A nanobody against bacterial thioredoxin

The surface of bacterial thioredoxin covered by this nanobody runs from helices, across short loops, to neighbouring strands. It mixes aromatic and aliphatic side chains with charged groups and exposed backbone. Every structure and outcome described here is predicted, and none rests on a measurement.

Target sequence: MSQAVKPLKTQDFETEVLNNSKPVLLDFWAPWCGPCRMAKPILEQAAATFGDTVEVRTVNVDEEPALARAFGVQSIPTMVLMKDGKPIDAWVGVQPYDALVKRVESKAGLPPRVLRLN

Starting binder sequence: QVQLVETGGGLVQPGGSLRLSCTASGFTVEDFMMNWVRQAPGKGLEWLSLIIGPEDIKSYADSVKGRFTISRDNAKNTLYLQMNSLQPDDTAVYFCARYFVGAGGSGDPLRLHWGQGTQVTVSS

Predicted complex (target, then binder):
Amino acid sequence: MSQAVKPLKTQDFETEVLNNSKPVLLDFWAPWCGPCRMAKPILEQAAATFGDTVEVRTVNVDEEPALARAFGVQSIPTMVLMKDGKPIDAWVGVQPYDALVKRVESKAGLPPRVLRLN
Amino acid sequence: QVQLVETGGGLVQPGGSLRLSCTASGFTVEDFMMNWVRQAPGKGLEWLSLIIGPEDIKSYADSVKGRFTISRDNAKNTLYLQMNSLQPDDTAVYFCARYFVGAGGSGDPLRLHWGQGTQVTVSS
Repeated sequence: MSQAVKPLKTQDFETEVLNNSKPVLLDFWAPWCGPCRMAKPILEQAAATFGDTVEVRTVNVDEEPALARAFGVQSIPTMVLMKDGKPIDAWVGVQPYDALVKRVESKAGLPPRVLRLN
Repeated sequence: QVQLVETGGGLVQPGGSLRLSCTASGFTVEDFMMNWVRQAPGKGLEWLSLIIGPEDIKSYADSVKGRFTISRDNAKNTLYLQMNSLQPDDTAVYFCARYFVGAGGSGDPLRLHWGQGTQVTVSS
């Protein structure tokens, strides 16, 4: 559970995101955000599916306002996919599990999930 | 109103150097992840470099690492790209850009605010 979806602090962004050899999916959220709570179990399921191929990290916008500002986040939940030291995709709102996984795998250049058990 | 204005492009010989500038208005460059991208004739956008926050965390594309340096002057609200060892393949229009996620709804793409660009031509 804790290895699957972990919080990210601003001070760790460079080493754990920019310098990460794996794609990193960032979830910008807040405790007061109802839709963010609906997204959390979907993210946990996706993180389990990704295993070692994609890291999933959460960014609490109340605790890490500088990160949220740096990405221009204007509404939550907001997802940002990072790869090779840069953002490669982003979207706002809750996505169903299948759509989330398909989008991440396609953008990150991973094999389609159809070659794995659903 | 967000505005970015790139300057400093021009014609240089192979092996030469240029420094591009990007002056921002409507926001503080130190608060945002700022980027340089380029578009060569007939090609798509290529991401080059970014700089984040007051700690000046930097990242570079492999194609420019070691030759290009991103920096920021917060007093002038200006982003720079120092380009050394330029080659003909570096010929492009160069843009500074600020990423943001639009407020259009579920699934909106990553968006860029960018300037009009500045032309860099590397030719003998």

Residues are numbered sequentially along each chain, not by an antibody scheme. At the start, the binder's CDR1 loop hydrogen-bonds to the backbone of target Ala70, CDR2 meets target Phe13, Glu14, Gly85 and Lys86, and CDR3 lies on the strands. Each round modifies the best design so far, called the reference, and is compared with it.

With tryptophan in place of both Leu50 and Ser106, and phenylalanine in place of Leu110, the binder is predicted to bind far more loosely. The leucines originally rest on target Lys86, Pro87, Asp89 and Ala90, while the serine only grazes the target. Three added rings may crowd the interface, but the variant has no reliable pose to show this.

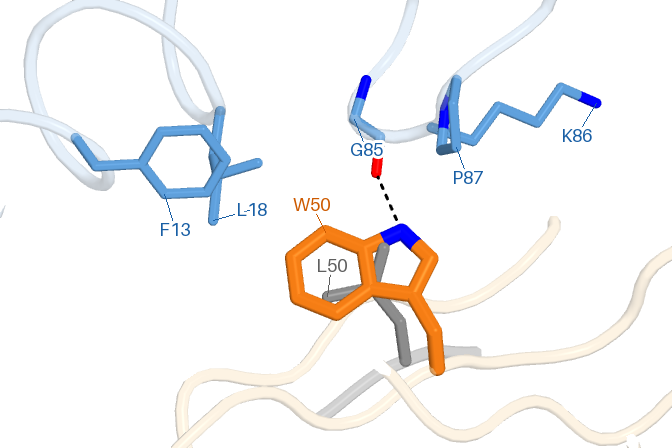
Tryptophan in place of Leu50 is shown near target Lys86 and Pro87, with the old side chain gray, the new one orange and target residues blue. Throughout, dashed lines are the polar contacts of just the one model drawn; a bond that most other predictions lack is treated as absent in the text.

The variant with leucine in place of Ile52 is expected to bind about as tightly as the reference. Both isomers touch target Phe13, and leucine adds target Ala70 as binder Met33 loses its packing there. The exchange appears even, and isoleucine stays.

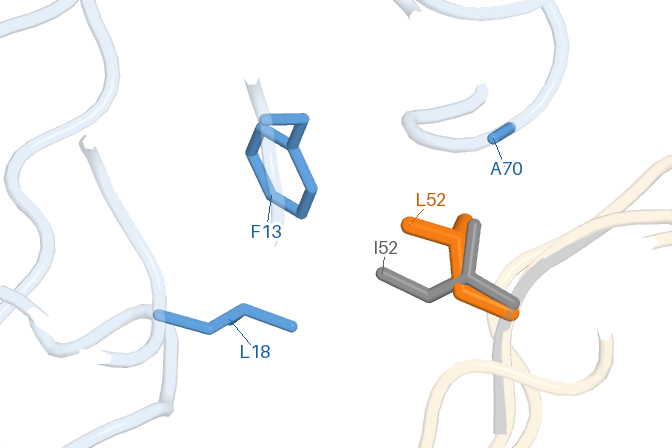
Leucine in place of Ile52 is shown with target Phe13, Leu18 and Ala70.

Arginine in place of Ser59 does essentially nothing to predicted binding. The serine's hydrogen bond to the backbone of target Gly85 gives way to bonds with target Asn19 and the Leu18 backbone. Packing lost elsewhere may offset these gains, and the change is dropped.

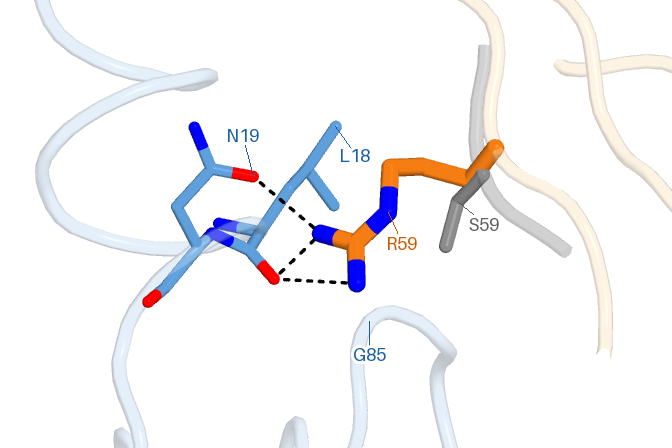
Arginine in place of Ser59 is shown with target Leu18, Asn19 and Gly85.

With leucine in place of Met33, phenylalanine in place of Tyr99 and glycine in place of Phe100, the binder is predicted to bind far more tightly, and it becomes the reference. The pose shifts. Where Tyr99 met only target Pro87, Phe99 also reaches target Phe71 and Val80, suggesting that a ring without a hydroxyl settles better among these nonpolar residues. Binder Leu33 keeps the backbone bond to target Ala70 and the contact with Phe71, while binder Gly105 gains a hydrogen bond to target Arg103. The ring removed from position 100 had scarcely touched the target. No single change can take the credit.

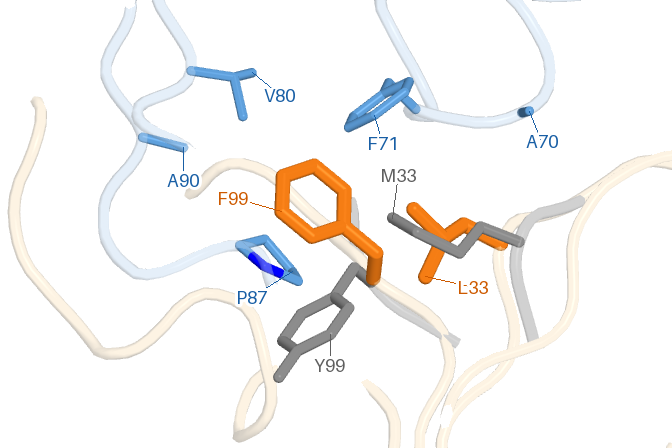
Phenylalanine in place of Tyr99 and leucine in place of Met33 are shown with target Ala70, Phe71, Val80 and Pro87.

The variant with tyrosine in place of Phe32 is modelled as binding about as tightly as the reference, which is retained. A glancing contact with target Gly72 becomes firmer, but binder Val101 leaves target Thr78. The added hydroxyl finds no evident partner.

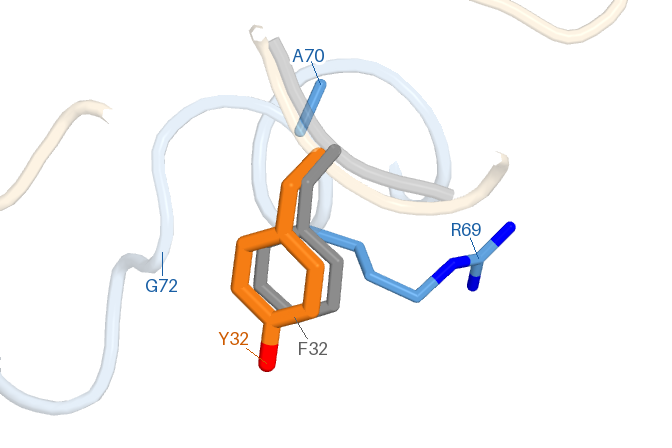
Tyrosine in place of Phe32 is shown with target Arg69, Ala70 and Gly72.

Tyrosine in place of both Leu33 and Gly105, with threonine in place of Phe99, greatly reduces predicted binding. No dependable pose emerges. Threonine is probably too short and polar to cover target Phe71, Val80 and Pro87, although either tyrosine could also interfere.

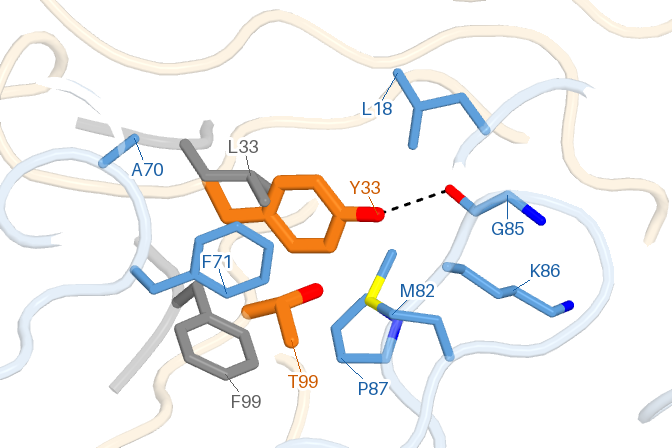
Tyrosine in place of Leu33 and threonine in place of Phe99 are shown with target Ala70, Phe71 and Pro87.

With glycine in place of Asp31, tyrosine in place of Ile52 and tryptophan in place of Phe99, the binder is expected to bind much more loosely. In a shifted pose, position 31 loses its packing against target Arg69 and its backbone bond to Ala70. Binder Trp99 keeps target Pro87 but abandons Phe71 and Val80. These losses plausibly outweigh the tyrosine's new contact with target Leu67.

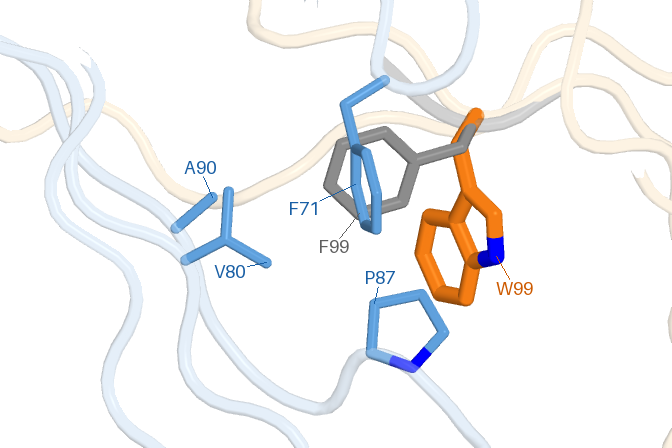
Tryptophan in place of Phe99 is shown with target Phe71, Val80 and Pro87.

The variant with tryptophan in place of Leu33 and serine in place of Leu50 is predicted to bind far less tightly than the reference. Tryptophan adds contacts with target Met82 and Pro87, but serine gives up target Leu18. The binder moves, and its Ser59 loses the bond to target Gly85. The large ring may gain its contacts at the expense of the surrounding fit.

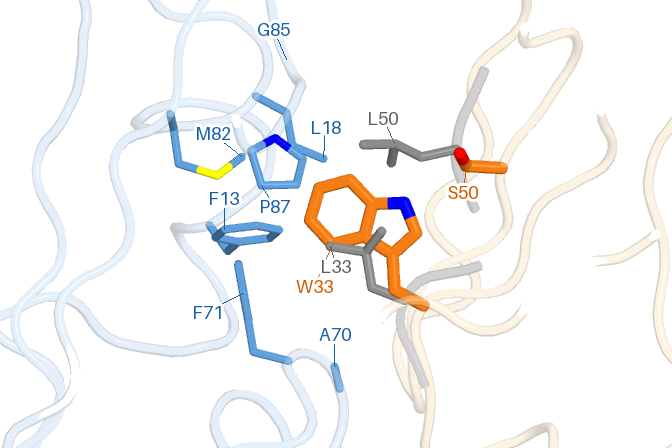
Tryptophan in place of Leu33 and serine in place of Leu50 are shown with target Leu18, Phe71, Met82 and Pro87.

Phenylalanine in place of Leu50, leucine in place of Ile57 and aspartate in place of Ser59 together cut predicted binding sharply. The original residues meet target Leu18, Glu14 and Gly85 respectively, whereas the variant cannot be placed reliably. Added bulk or a negative charge near backbone carbonyls could be responsible.

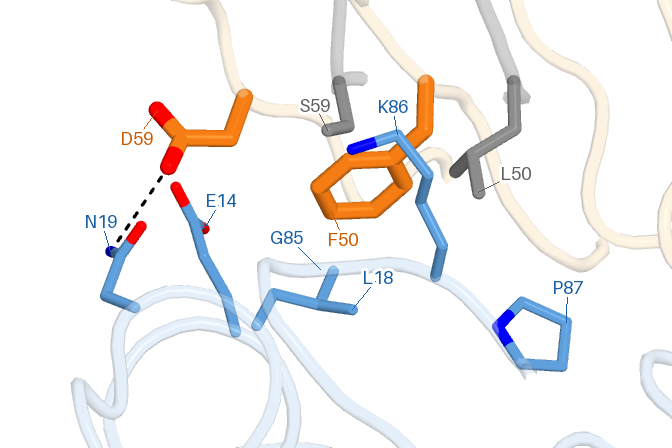
Phenylalanine in place of Leu50 and aspartate in place of Ser59 are shown with target Glu14, Leu18 and Gly85.

With valine in place of Leu33 and isoleucine in place of Val101, the binder is expected to bind as before, so the reference stands. Binder Val33 preserves the backbone bond to target Ala70 and the packing against Phe71. Binder Ile101 holds target Ala90 and Trp91 but loses Thr78 and Val92. Both positions seem to tolerate modest aliphatic exchanges.

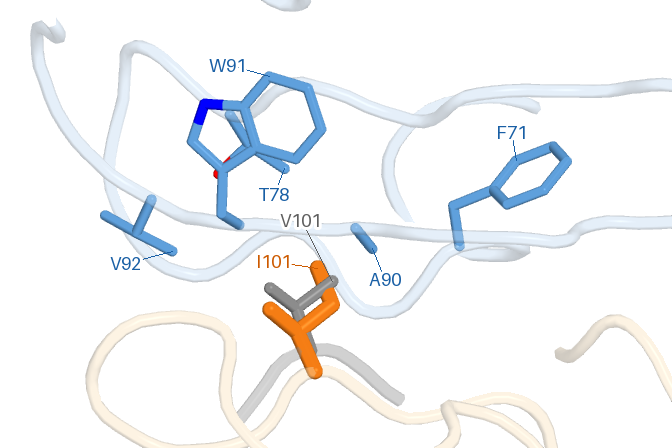
Isoleucine in place of Val101 is shown with target Thr78, Ala90, Trp91 and Val92.

The variant with tryptophan in place of Phe99 and histidine in place of Val101 is computed to bind far less tightly. The pose shifts, and tryptophan again retains only target Pro87. Histidine leaves the strands for target Gln74, and the bond to target Arg103 disappears. Larger, more polar rings apparently suit this nonpolar patch poorly, though their effects cannot be separated.

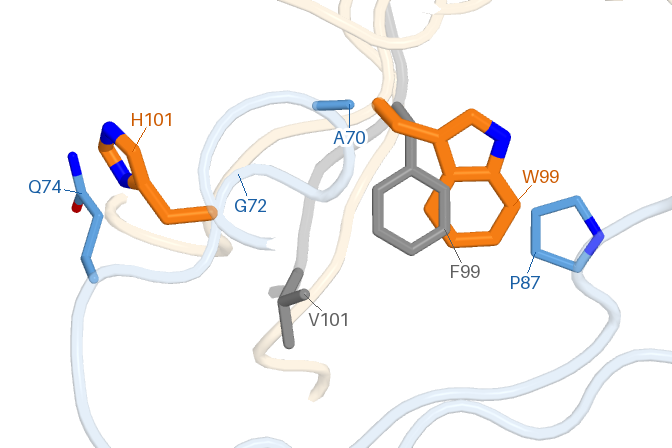
Histidine in place of Val101 and tryptophan in place of Phe99 are shown with target Gln74 and Pro87, the old binder laid onto the new pose.

Leucine in place of Ile57, with serine in place of Gly104, improves predicted binding, and both enter the reference. Leucine keeps target Glu14 and adds target Leu18, perhaps because its branch lies farther from the backbone. Position 104 has no lasting contact before or after. The added nonpolar packing is the more visible explanation, but this round does not isolate it.

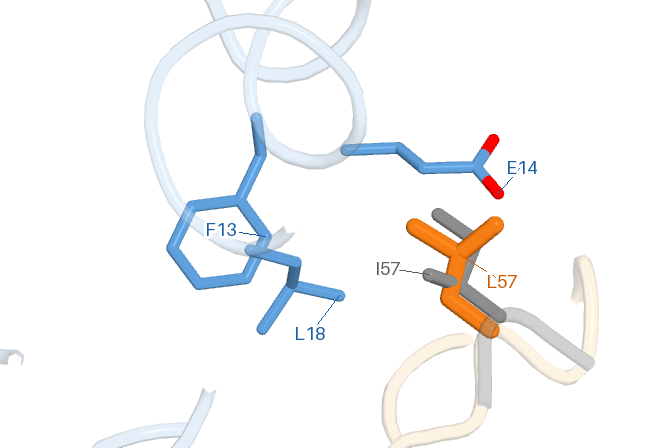
Leucine in place of Ile57 is shown with target Phe13, Glu14 and Leu18.

With tyrosine in place of Ser59, the binder is predicted to bind far more loosely. Serine sits against target Gly85 and bonds to its backbone, while the tyrosine variant finds no convincing pose. Since arginine is tolerated in an earlier round, the difficulty may be the rigid ring rather than size alone.

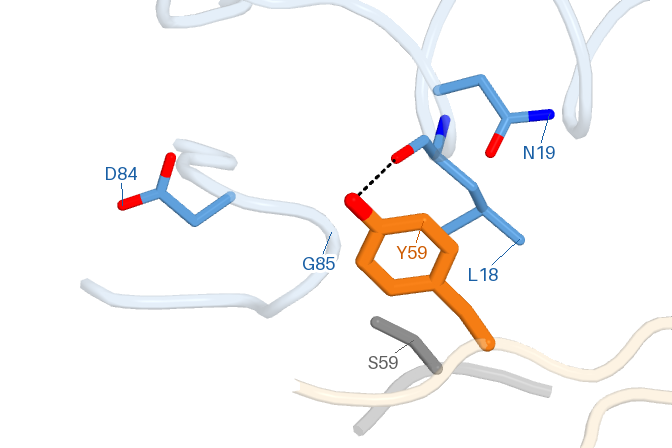
Tyrosine in place of Ser59 is shown with target Leu18, Asn19, Asp84 and Gly85.

The variant with asparagine in place of Leu50, isoleucine in place of Val101 and methionine in place of Pro109 is expected to bind far less tightly. At positions that previously contributed little contact, asparagine bonds to target Gly85 and methionine engages target Ala90, Trp91 and Val92. However, the pose shifts: binder Ile101 keeps only target Ala90, binder Ser59 loses its bond to Gly85, and binder Leu57 leaves target Leu18. The new contacts seem to displace more useful ones.

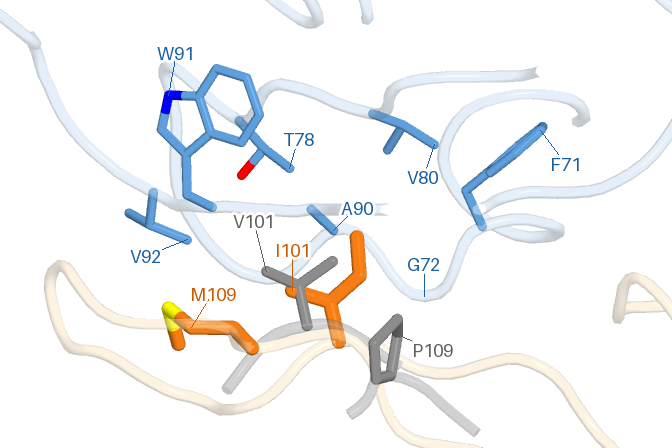
Isoleucine in place of Val101 and methionine in place of Pro109 are shown with target Thr78, Ala90, Trp91 and Val92.

Glutamine in place of Leu57, with threonine in place of Val101, reduces predicted binding. Glutamine bonds to the target backbone at Thr10 and Glu14, and threonine at Gly72. In exchange they give up target Leu18, Ala90 and Trp91, and binder Phe99 slips off target Val80 and Ala90. Polar groups must shed water to form such bonds, which may explain why they fail to repay the lost packing.

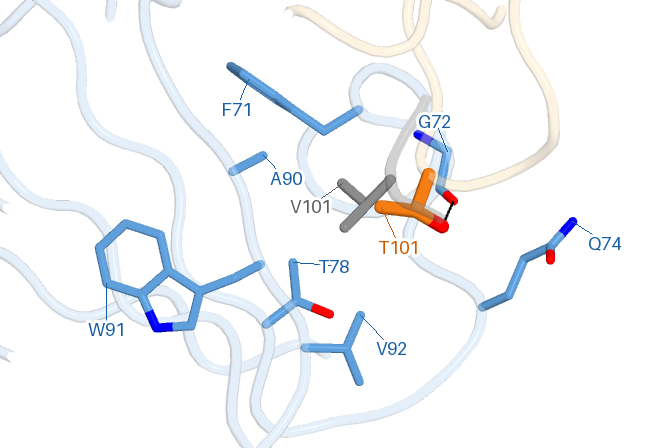
Threonine in place of Val101 is shown with target Gly72, Thr78, Ala90 and Trp91.

With glutamine in place of Asp31 and lysine in place of Gly102, the binder is predicted to bind as before, and neither is kept. Glutamine preserves the packing against target Arg69 and the backbone bond to Ala70, suggesting that the aspartate's charge is dispensable. Position 102 still only brushes target Val92.

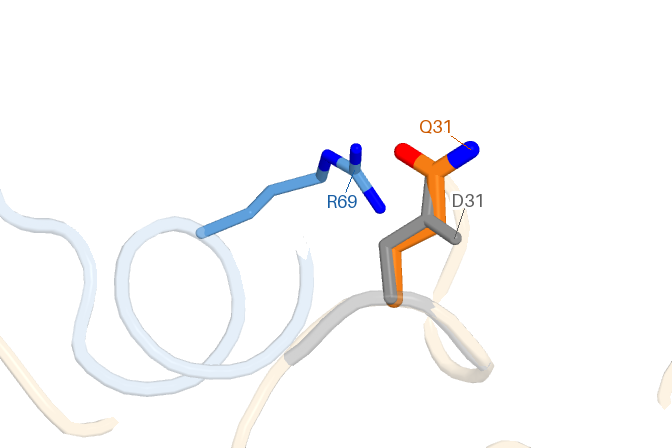
Glutamine in place of Asp31 is shown with target Arg69.

The variant with alanine in place of Asp56 is modelled as binding more tightly than the reference, and replaces it. Neither residue touches the target steadily, and binder Phe32 loses its packing against target Gly72, so the contacts do not explain the gain.

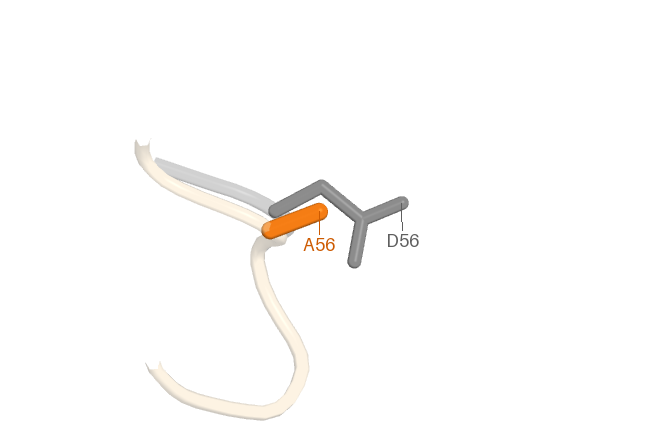
Alanine in place of Asp56 is shown with no target residue close enough to draw.

The best design overall carries Leu33, Ala56, Leu57, Phe99, Gly100 and Ser104. It is predicted to bind far better than the starting binder, through a confidently modelled interface.

Final binder sequence: QVQLVETGGGLVQPGGSLRLSCTASGFTVEDFLMNWVRQAPGKGLEWLSLIIGPEALKSYADSVKGRFTISRDNAKNTLYLQMNSLQPDDTAVYFCARFGVGASGSGDPLRLHWGQGTQVTVSS

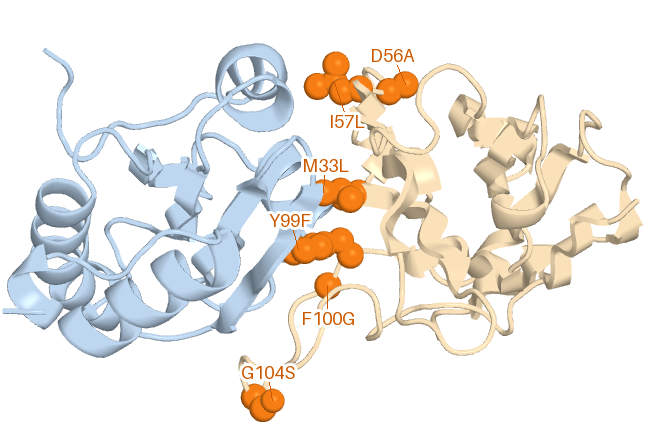
The whole final complex is shown with the target pale blue, the binder pale orange and the side chains that differ from the start as orange spheres.

The predictions favor a nonpolar centre built from moderately sized side chains. Binder position 99 does best with phenylalanine, covering target Phe71, Val80, Pro87 and Ala90. Position 101 suits valine, or possibly isoleucine, against target Ala90 and Trp91. Aliphatic residues at binder positions 33, 52 and 57 extend the packing over target Phe71, Phe13 and Leu18.

Around this centre, the favored designs keep backbone hydrogen bonds from binder positions 31 and 33 to target Ala70, and a bond from binder Ser59 to target Gly85. Alanine is preferred to aspartate at binder position 56, for reasons that remain unclear. The predictions argue against tyrosine at binder position 59 and, on the evidence of combined changes only, against aromatic rings at 33 or 50, tryptophan at 99, and polar residues at 57 or 101. New contacts offer little when they cost the existing fit.